# Fitting a Minibinder to a TfoX N-terminal Domain

How does a small helical protein grip a surface that mixes oily side chains with charges? That was the problem posed by our target, a TfoX N-terminal domain protein from Alphaproteobacteria. Its strands offered methionine and leucine, and its loops carried phenylalanines, but nearby lay lysine and arginine, which are costly to take out of water.

The target sequence was: MPVSRDYLDHVLELLAPLGPVKARAMFGGCSLSLDGASFALIADDVLYLKADAQNRPAFEAAGCRPFAPFEDRPQQTMSYYPPPETAFDDTDELLAWARPAVSAALRAKAAKKPARTKAPRTKP

The starting binder, 65 residues long, was: NDEEKAELLEIMERFREALEENRSGINPTPAAIPLHLEAEEFGDPDIKRRMRELKRILREYRRRQ

Computed backbone of the complex, before any changes:
């Protein structure tokens, strides 16, 4: 079954203050993006938020574990974390986790196009 | 960067191995989502080509279910 409509609708409702979040279906789940920057995904009706070096420590301090797609290889992870379960009971708390994930997505997008505010150049 | 590219390719290769080994009790499908997103974000032609191949292998894996 694809992502639960009720789950997706609930997540989108809680995240609405971020702005016009776009959901895109893929591989039985979906991705969530703002301004073309993917900051989250839903797989098996679990929300995962994008993390990089700046927001990862907060997830780890809360005891959240990163996505590990291969059960027999728990060290092989990807930098996406579910927020604590209690975050879904409080819109402000979920946003506190999601805003840094949006920032991580924007940082990743900017890193792929350095010097965008200047004319394209061949030197860094 | 090159290090990020190498790490992504390594995860993609392990995803391919998991699909081909047909490991019991392991569903690799959820990994396709972040792999696809990272591939789009990276934008490198080699990464995109590899992701396209992985999607084809995943489709074959699902037909065997």
């Amino acid at each position: 079954m694809p992502v639960s409509r009720d789950y997706l609708d609930h997540v989108l409702e809680l995240l609405a203050p971020l702005g016009p979040v776009k959901a895109r279906a893929m591989f039985g789940g979906c991705s969530l993006s703002l301004d073309g920057a993917s900051f989250a995904l839903i797989a098996d009706d679990v929300l995962y938020l994008k993390a990089d070096a700046q927001n990862r420590p907060a997830f780890e301090a809360a005891g959240c574990r990163p996505f590990a797609p291969f059960e027999d290889r728990p060290q092989q992870t990807m930098s996406y974390y579910p927020p604590p379960e209690t975050a879904f009971d409080d819109t402000d708390e979920l946003l506190a986790w999601a805003r840094p994930a949006v920032s991580a997505a924007l940082r990743a997008k900017a890193a792929k196009k350095p010097a965008r505010t200047k004319a394209p150049r061949t030197k860094p | 960067n090159d290090e990020e590219k190498a790490e992504l390719l390594e995860i993609m290769e392990r995803f391919r191995e998991a699909l081909e080994e047909n490991r019991s009790g392991i569903n690799p499908t959820p990994a396709a989502i972040p792999l696809h997103l990272e591939a789009e974000e990276f934008g490198d032609p080699d990464i995109k080509r590899r992701m396209r191949e992985l999607k084809r292998i995943l489709r074959e894996y699902r037909r065997r279910q």

All structures and effects here were computed rather than measured, with each effect judged by comparing how a structure predictor rated the interfaces.

The binder's second helix lay across the target's strands, while its first helix met the target's Phe70 and its third met the target's Phe27. Each step made one swap in the working design, meaning the best binder so far.

## 1. Lysine in place of Asn27

Binder Asn27 sat in a loop, with no lasting hold on the target. With lysine there, the modelled interface improved, and the swap was kept. Lys27 rested against the target's Phe67, probably using its long hydrocarbon stem. Elsewhere, hydrogen bonds appeared from binder Arg14 to target Gln76, and from binder Thr29 to the backbone of target Phe27.

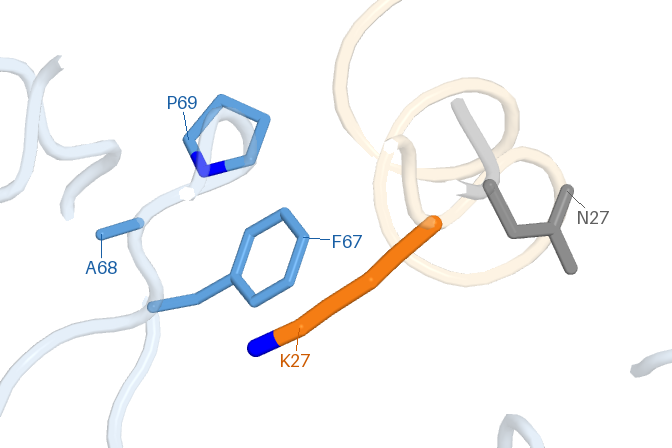
Lysine (orange) in place of Asn27 (gray) is shown with target Phe67, Ala68 and Pro69 (blue). Here and below, any dashes link polar atoms that lie close in one sampled model; the description keeps to bonds found in a majority of the models.

## 2. Glutamine in place of Arg14

In the binder's first helix, Arg14 hydrogen-bonded to the target's Gln76 and lay against its Phe70 and its like-charged Arg73. Glutamine scored far below the working design. The variant could not be placed reliably on the target, so contacts offered no explanation, though arginine's reach may have mattered.

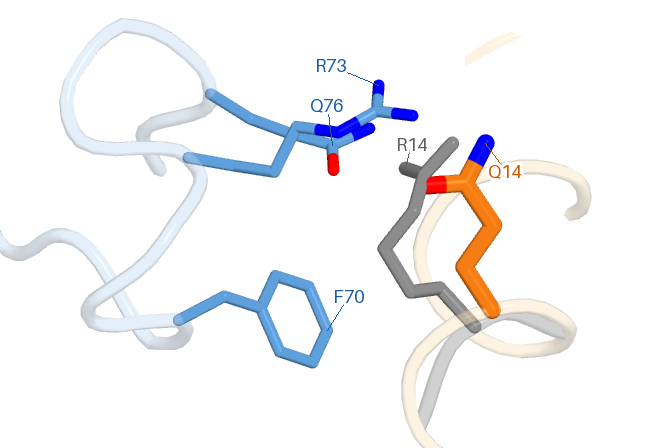
Glutamine in place of Arg14 is overlaid on the earlier pose, beside target Phe70, Arg73 and Gln76.

## 3. Valine in place of Ile33

Ile33, in the binder's second helix, nestled among the target's Met26, Phe27, Gly29 and Leu41. The swap to valine was predicted to be very harmful. Val33 merely grazed target Phe27. Valine is only one carbon smaller, but that carbon was apparently needed to reach this hydrophobic patch.

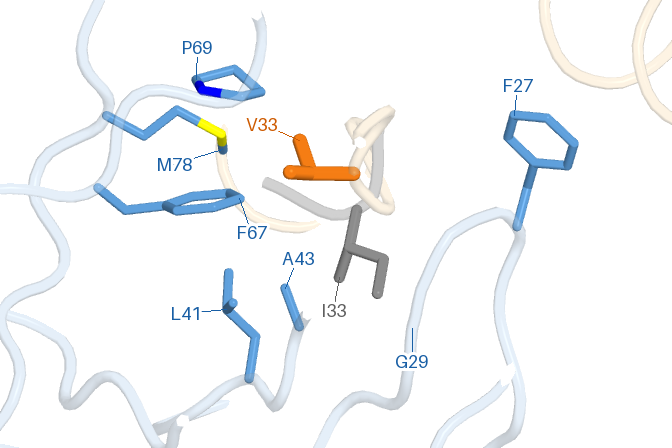
Valine in place of Ile33 appears among target residues including Phe27, Gly29 and Leu41.

## 4. Glutamine in place of Glu41

Farther along that helix, Glu41 formed a salt bridge with the target's Lys50. The modelled interaction got weaker with glutamine. Gln41 lost the bridge and leaned on target Lys112 instead. Since the two side chains are similar in shape, the missing charge was the likely cause.

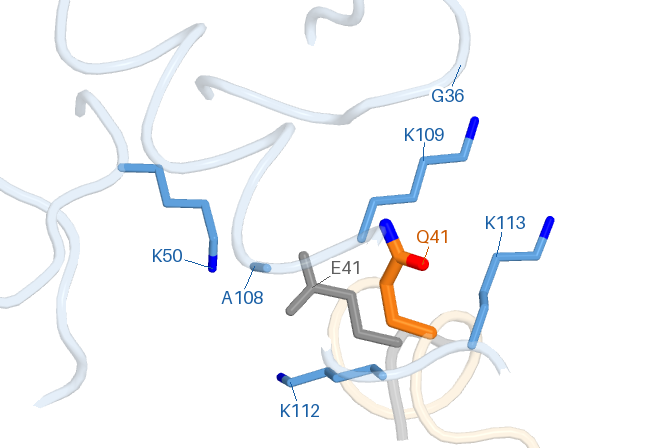
Glutamine in place of Glu41 is shown with target residues including Lys50, Ala108 and Lys112.

## 5. Glutamate in place of Ala31

Near the start of the binder's second helix, Ala31 touched the target's Phe67. Glutamate was strongly disfavored by the calculation, and no dependable arrangement of the complex emerged. Plausibly, a larger, charged group fitted poorly beside the aromatic ring.

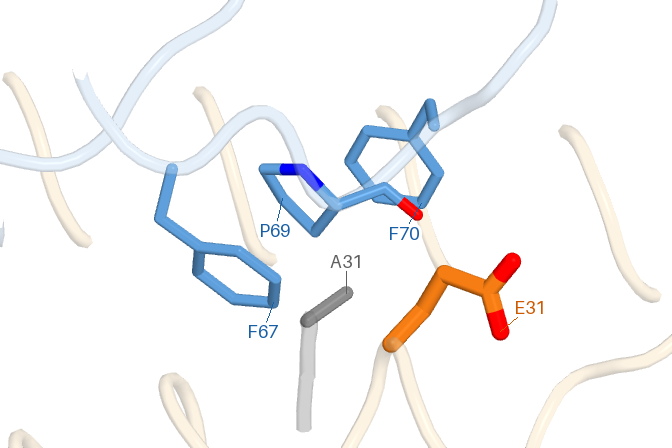
Glutamate in place of Ala31 appears with target Phe67, Pro69 and Phe70.

## 6. Asparagine in place of Glu38

From the binder's second helix, Glu38 made a salt bridge to the target's Lys50 and a hydrogen bond to its Tyr80. The asparagine variant scored far below the working design, and its position on the target was uncertain. A shorter, neutral side chain presumably could not serve both partners.

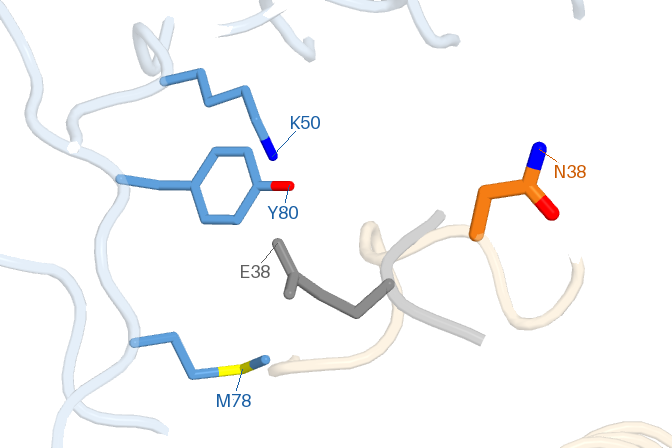
Asparagine in place of Glu38 is overlaid on the earlier pose, with target Lys50, Met78 and Tyr80.

## 7. Alanine in place of Pro30

Binder Pro30, in the first turn of the second helix, sat against the target's Ala43 and Phe67. Alanine was predicted to be helpful, and it joined Lys27 in the working design. Ala30 retained only the contact with target Phe67, so the contacts did not explain the gain. Perhaps removing the rigid ring let the helix settle more comfortably.

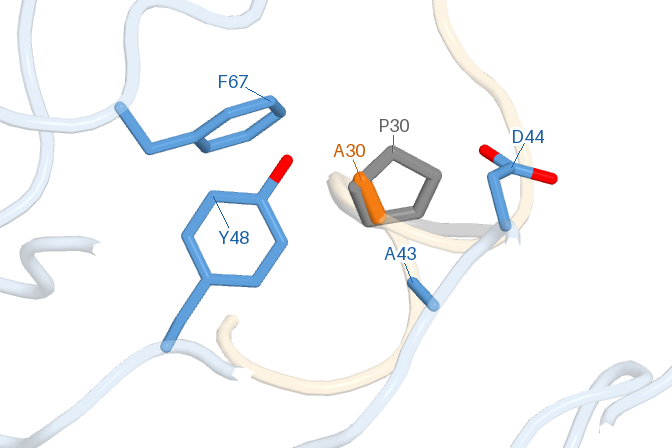
Alanine in place of Pro30 is shown with target Ala43, Asp44, Tyr48 and Phe67.

## 8. Aspartate in place of Arg14

This swap reversed the charge of binder Arg14, which still touched the target's Phe70, Gln76 and positive Arg73. The modelled interface deteriorated sharply, leaving no trustworthy placement of the binder. Any attraction to target Arg73 seemingly could not compensate for so short a side chain.

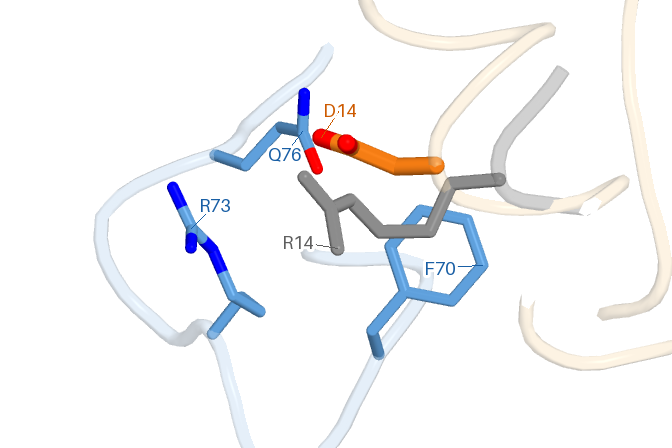
Aspartate in place of Arg14 is overlaid on the earlier pose, near target Phe70, Arg73 and Gln76.

## 9. Glycine in place of Ala31

Glycine removed the methyl group of binder Ala31, which lay beside the target's Phe67. The calculation disfavored it. Gly31 only brushed target Phe67 and Pro69, and binder Ile11 lost touch with target Met78. Alanine probably supplied both a small nonpolar contact and helix stability, without glutamate's bulk or charge.

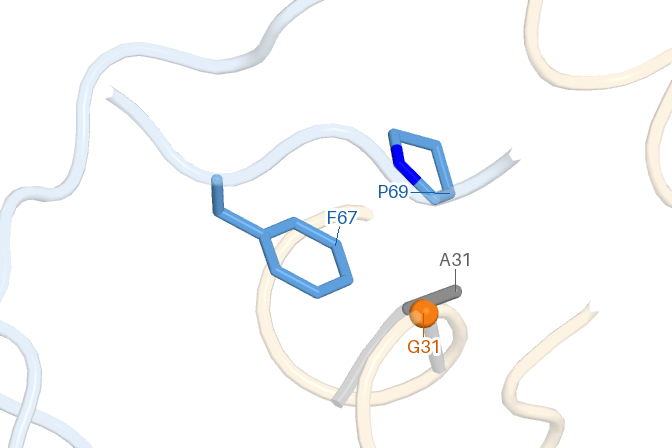
Glycine in place of Ala31 appears with target Phe67 and Pro69.

## 10. Lysine in place of Arg62

In the binder's third helix, Arg62 hydrogen-bonded to the backbone of the target's Phe27. Lysine was predicted to be harmless but brought no clear gain, so arginine stayed. Lys62 made the same bond, suggesting that either long, positive donor would serve.

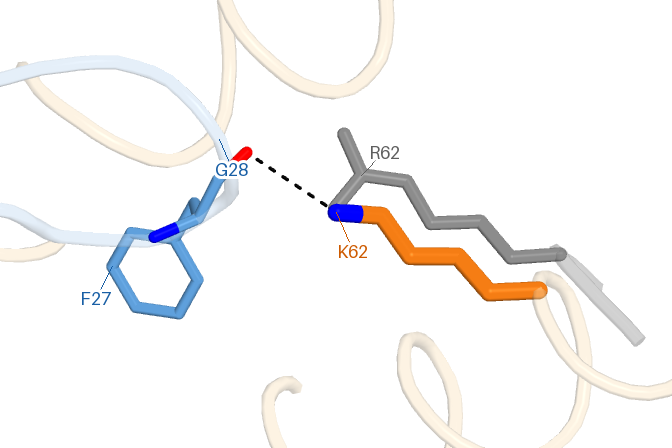
Lysine in place of Arg62 is shown with target Phe27 and Gly28.

## 11. Tryptophan in place of Arg14

Here a broad ring system went where binder Arg14 had met the target's Phe70, Arg73 and Gln76. The modelled interaction got much weaker. Trp14 lay against target Phe70, Asp72 and Arg73, but the hydrogen bond to Gln76 was gone. Bulk apparently could not replace arginine's combination of reach, flexibility and polarity.

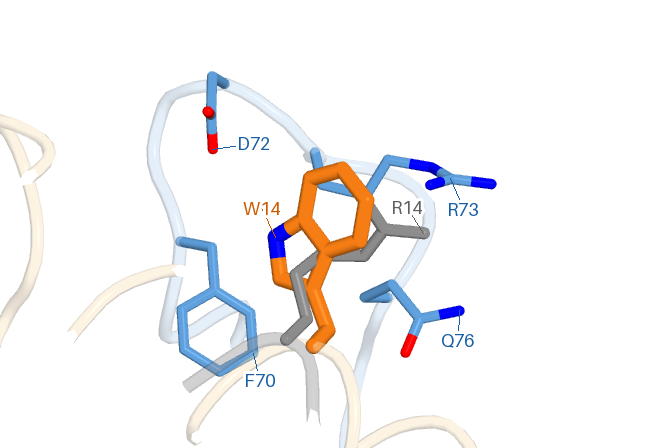
Tryptophan in place of Arg14 appears with target Phe70, Asp72, Arg73 and Gln76.

## 12. Glutamine in place of Arg14, with Ala30 present

The swap from step 2 recurred in the updated working design, where Arg14 had the same three target partners. It was predicted to be very harmful. Gln14 touched target Phe70 and hydrogen-bonded to Gln76, but it lost Arg73, the binder shifted, and binder Arg62 let go of the target's backbone. That hydrogen bond to Gln76 therefore seemed insufficient to explain arginine's value.

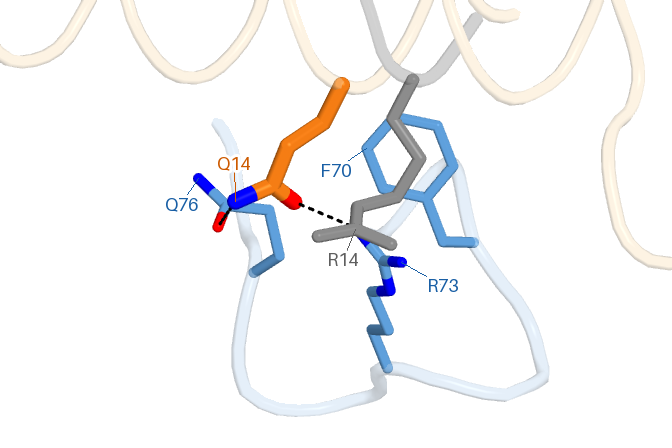
Glutamine in place of Arg14 is shown with target Phe70, Arg73 and Gln76.

## 13. Tyrosine in place of Ile11

Ile11, in the binder's first helix, fitted against the target's Phe70, Gln76 and Met78. With tyrosine, the modelled interface deteriorated badly. Tyr11 kept those partners, but neighboring binder Arg14 lost its contact with target Phe70 and its bond to Gln76. The larger ring may have crowded it out.

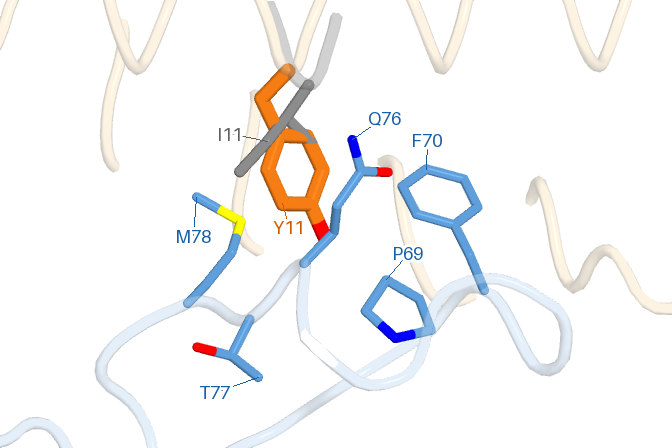
Tyrosine in place of Ile11 appears among target residues including Phe70, Gln76 and Met78.

## 14. Tyrosine in place of Leu35

Leu35, in the binder's second helix, rested on the target's Met78. Tyrosine scored far below leucine. Tyr35 still reached that methionine, but the binder moved, and although it gained contacts elsewhere, its Ile11 and Arg14 both left target Phe70. The ring probably needed more room than the original arrangement allowed.

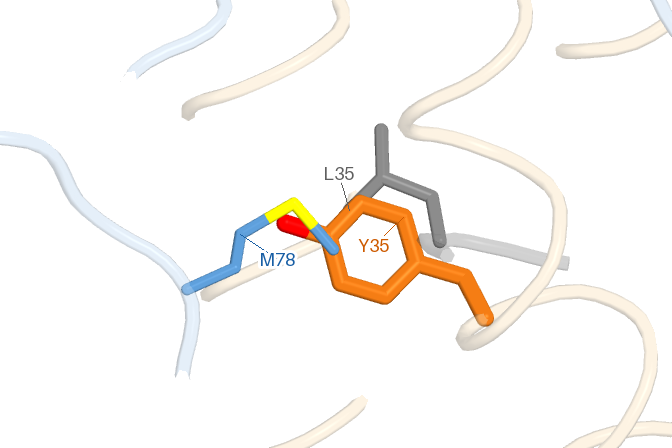
Tyrosine in place of Leu35 is shown beside target Met78.

## 15. Serine in place of Pro34

Binder Pro34 lay within the second helix, against the target's Leu41, Met78 and Tyr80. Serine was favored by the calculation and entered the working design. Ser34 kept target Met78 and Tyr80, while binder Ala30 reached target Tyr48 and binder Leu37 reached target Tyr80. Binder Lys27 gained a backbone-to-backbone hydrogen bond with target Pro69, though binder Thr29 lost its bond to target Phe27. Proline interrupts a helix's hydrogen bonding, so removing it may have let the neighbors seat better.

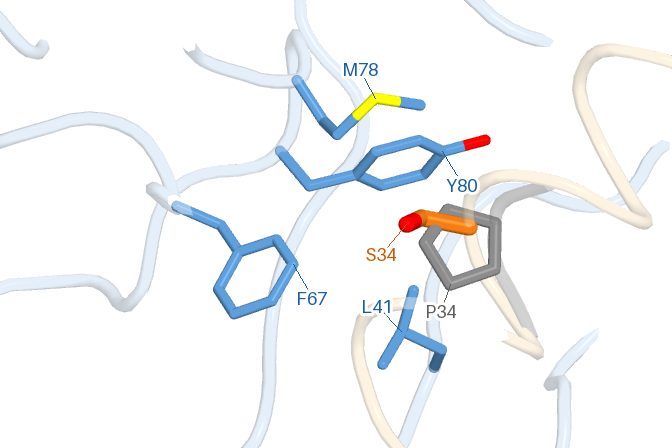
Serine in place of Pro34 appears with target Leu41, Phe67, Met78 and Tyr80.

## 16. Alanine in place of Gly43

Binder Gly43, in the loop after the second helix, had no consistent partner on the target. Alanine scored about level with the working design, and glycine was retained. The new side chain found no steady partner either, which likely explained the indifference.

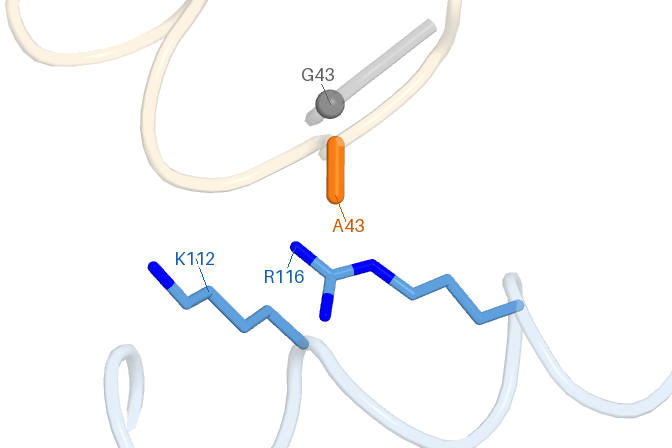
Alanine in place of Gly43 is shown with target Lys112 and Arg116.

## What the target asked of a binder

The best design came from step 15 and carried lysine in place of Asn27, alanine in place of Pro30 and serine in place of Pro34. It scored far above the start, and its interface was predicted with confidence.

Its sequence was: NDEEKAELLEIMERFREALEENRSGIKPTAAAISLHLEAEEFGDPDIKRRMRELKRILREYRRRQ

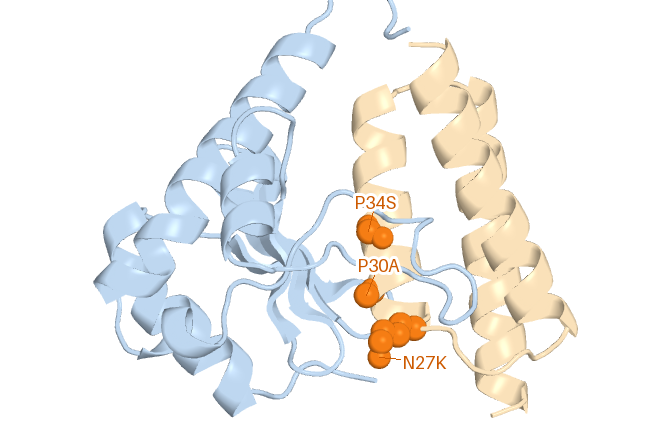
The whole final complex is shown with the target pale blue, the binder pale orange and the changed side chains as orange spheres.

The predictions favored an interface centered on the binder's second helix. There, Ile33 needed its full hydrophobic length for the patch around the target's Met26, Phe27 and Leu41, while Glu38 and Glu41 supplied negative charge for target Lys50. Near target Phe67, they favored lysine at binder position 27 and alanines at 30 and 31, with serine preferred to proline at 34.

On the flanks, the calculation preferred the binder's aliphatic Ile11 and long, polar Arg14 against target Phe70 and Gln76. Arginine outscored every replacement tried, despite the like charge beside it. Binder position 62 accepted either arginine or lysine as a donor to the target's backbone.

The predictions argued against shortening binder Ile33, trading either of those glutamates for a neutral amide, putting glycine or glutamate at position 31, or fitting bulky tyrosine at 11 or 35. Overall, they favored small side chains where the second helix lay close to the target, and long ones where a partner had to be reached.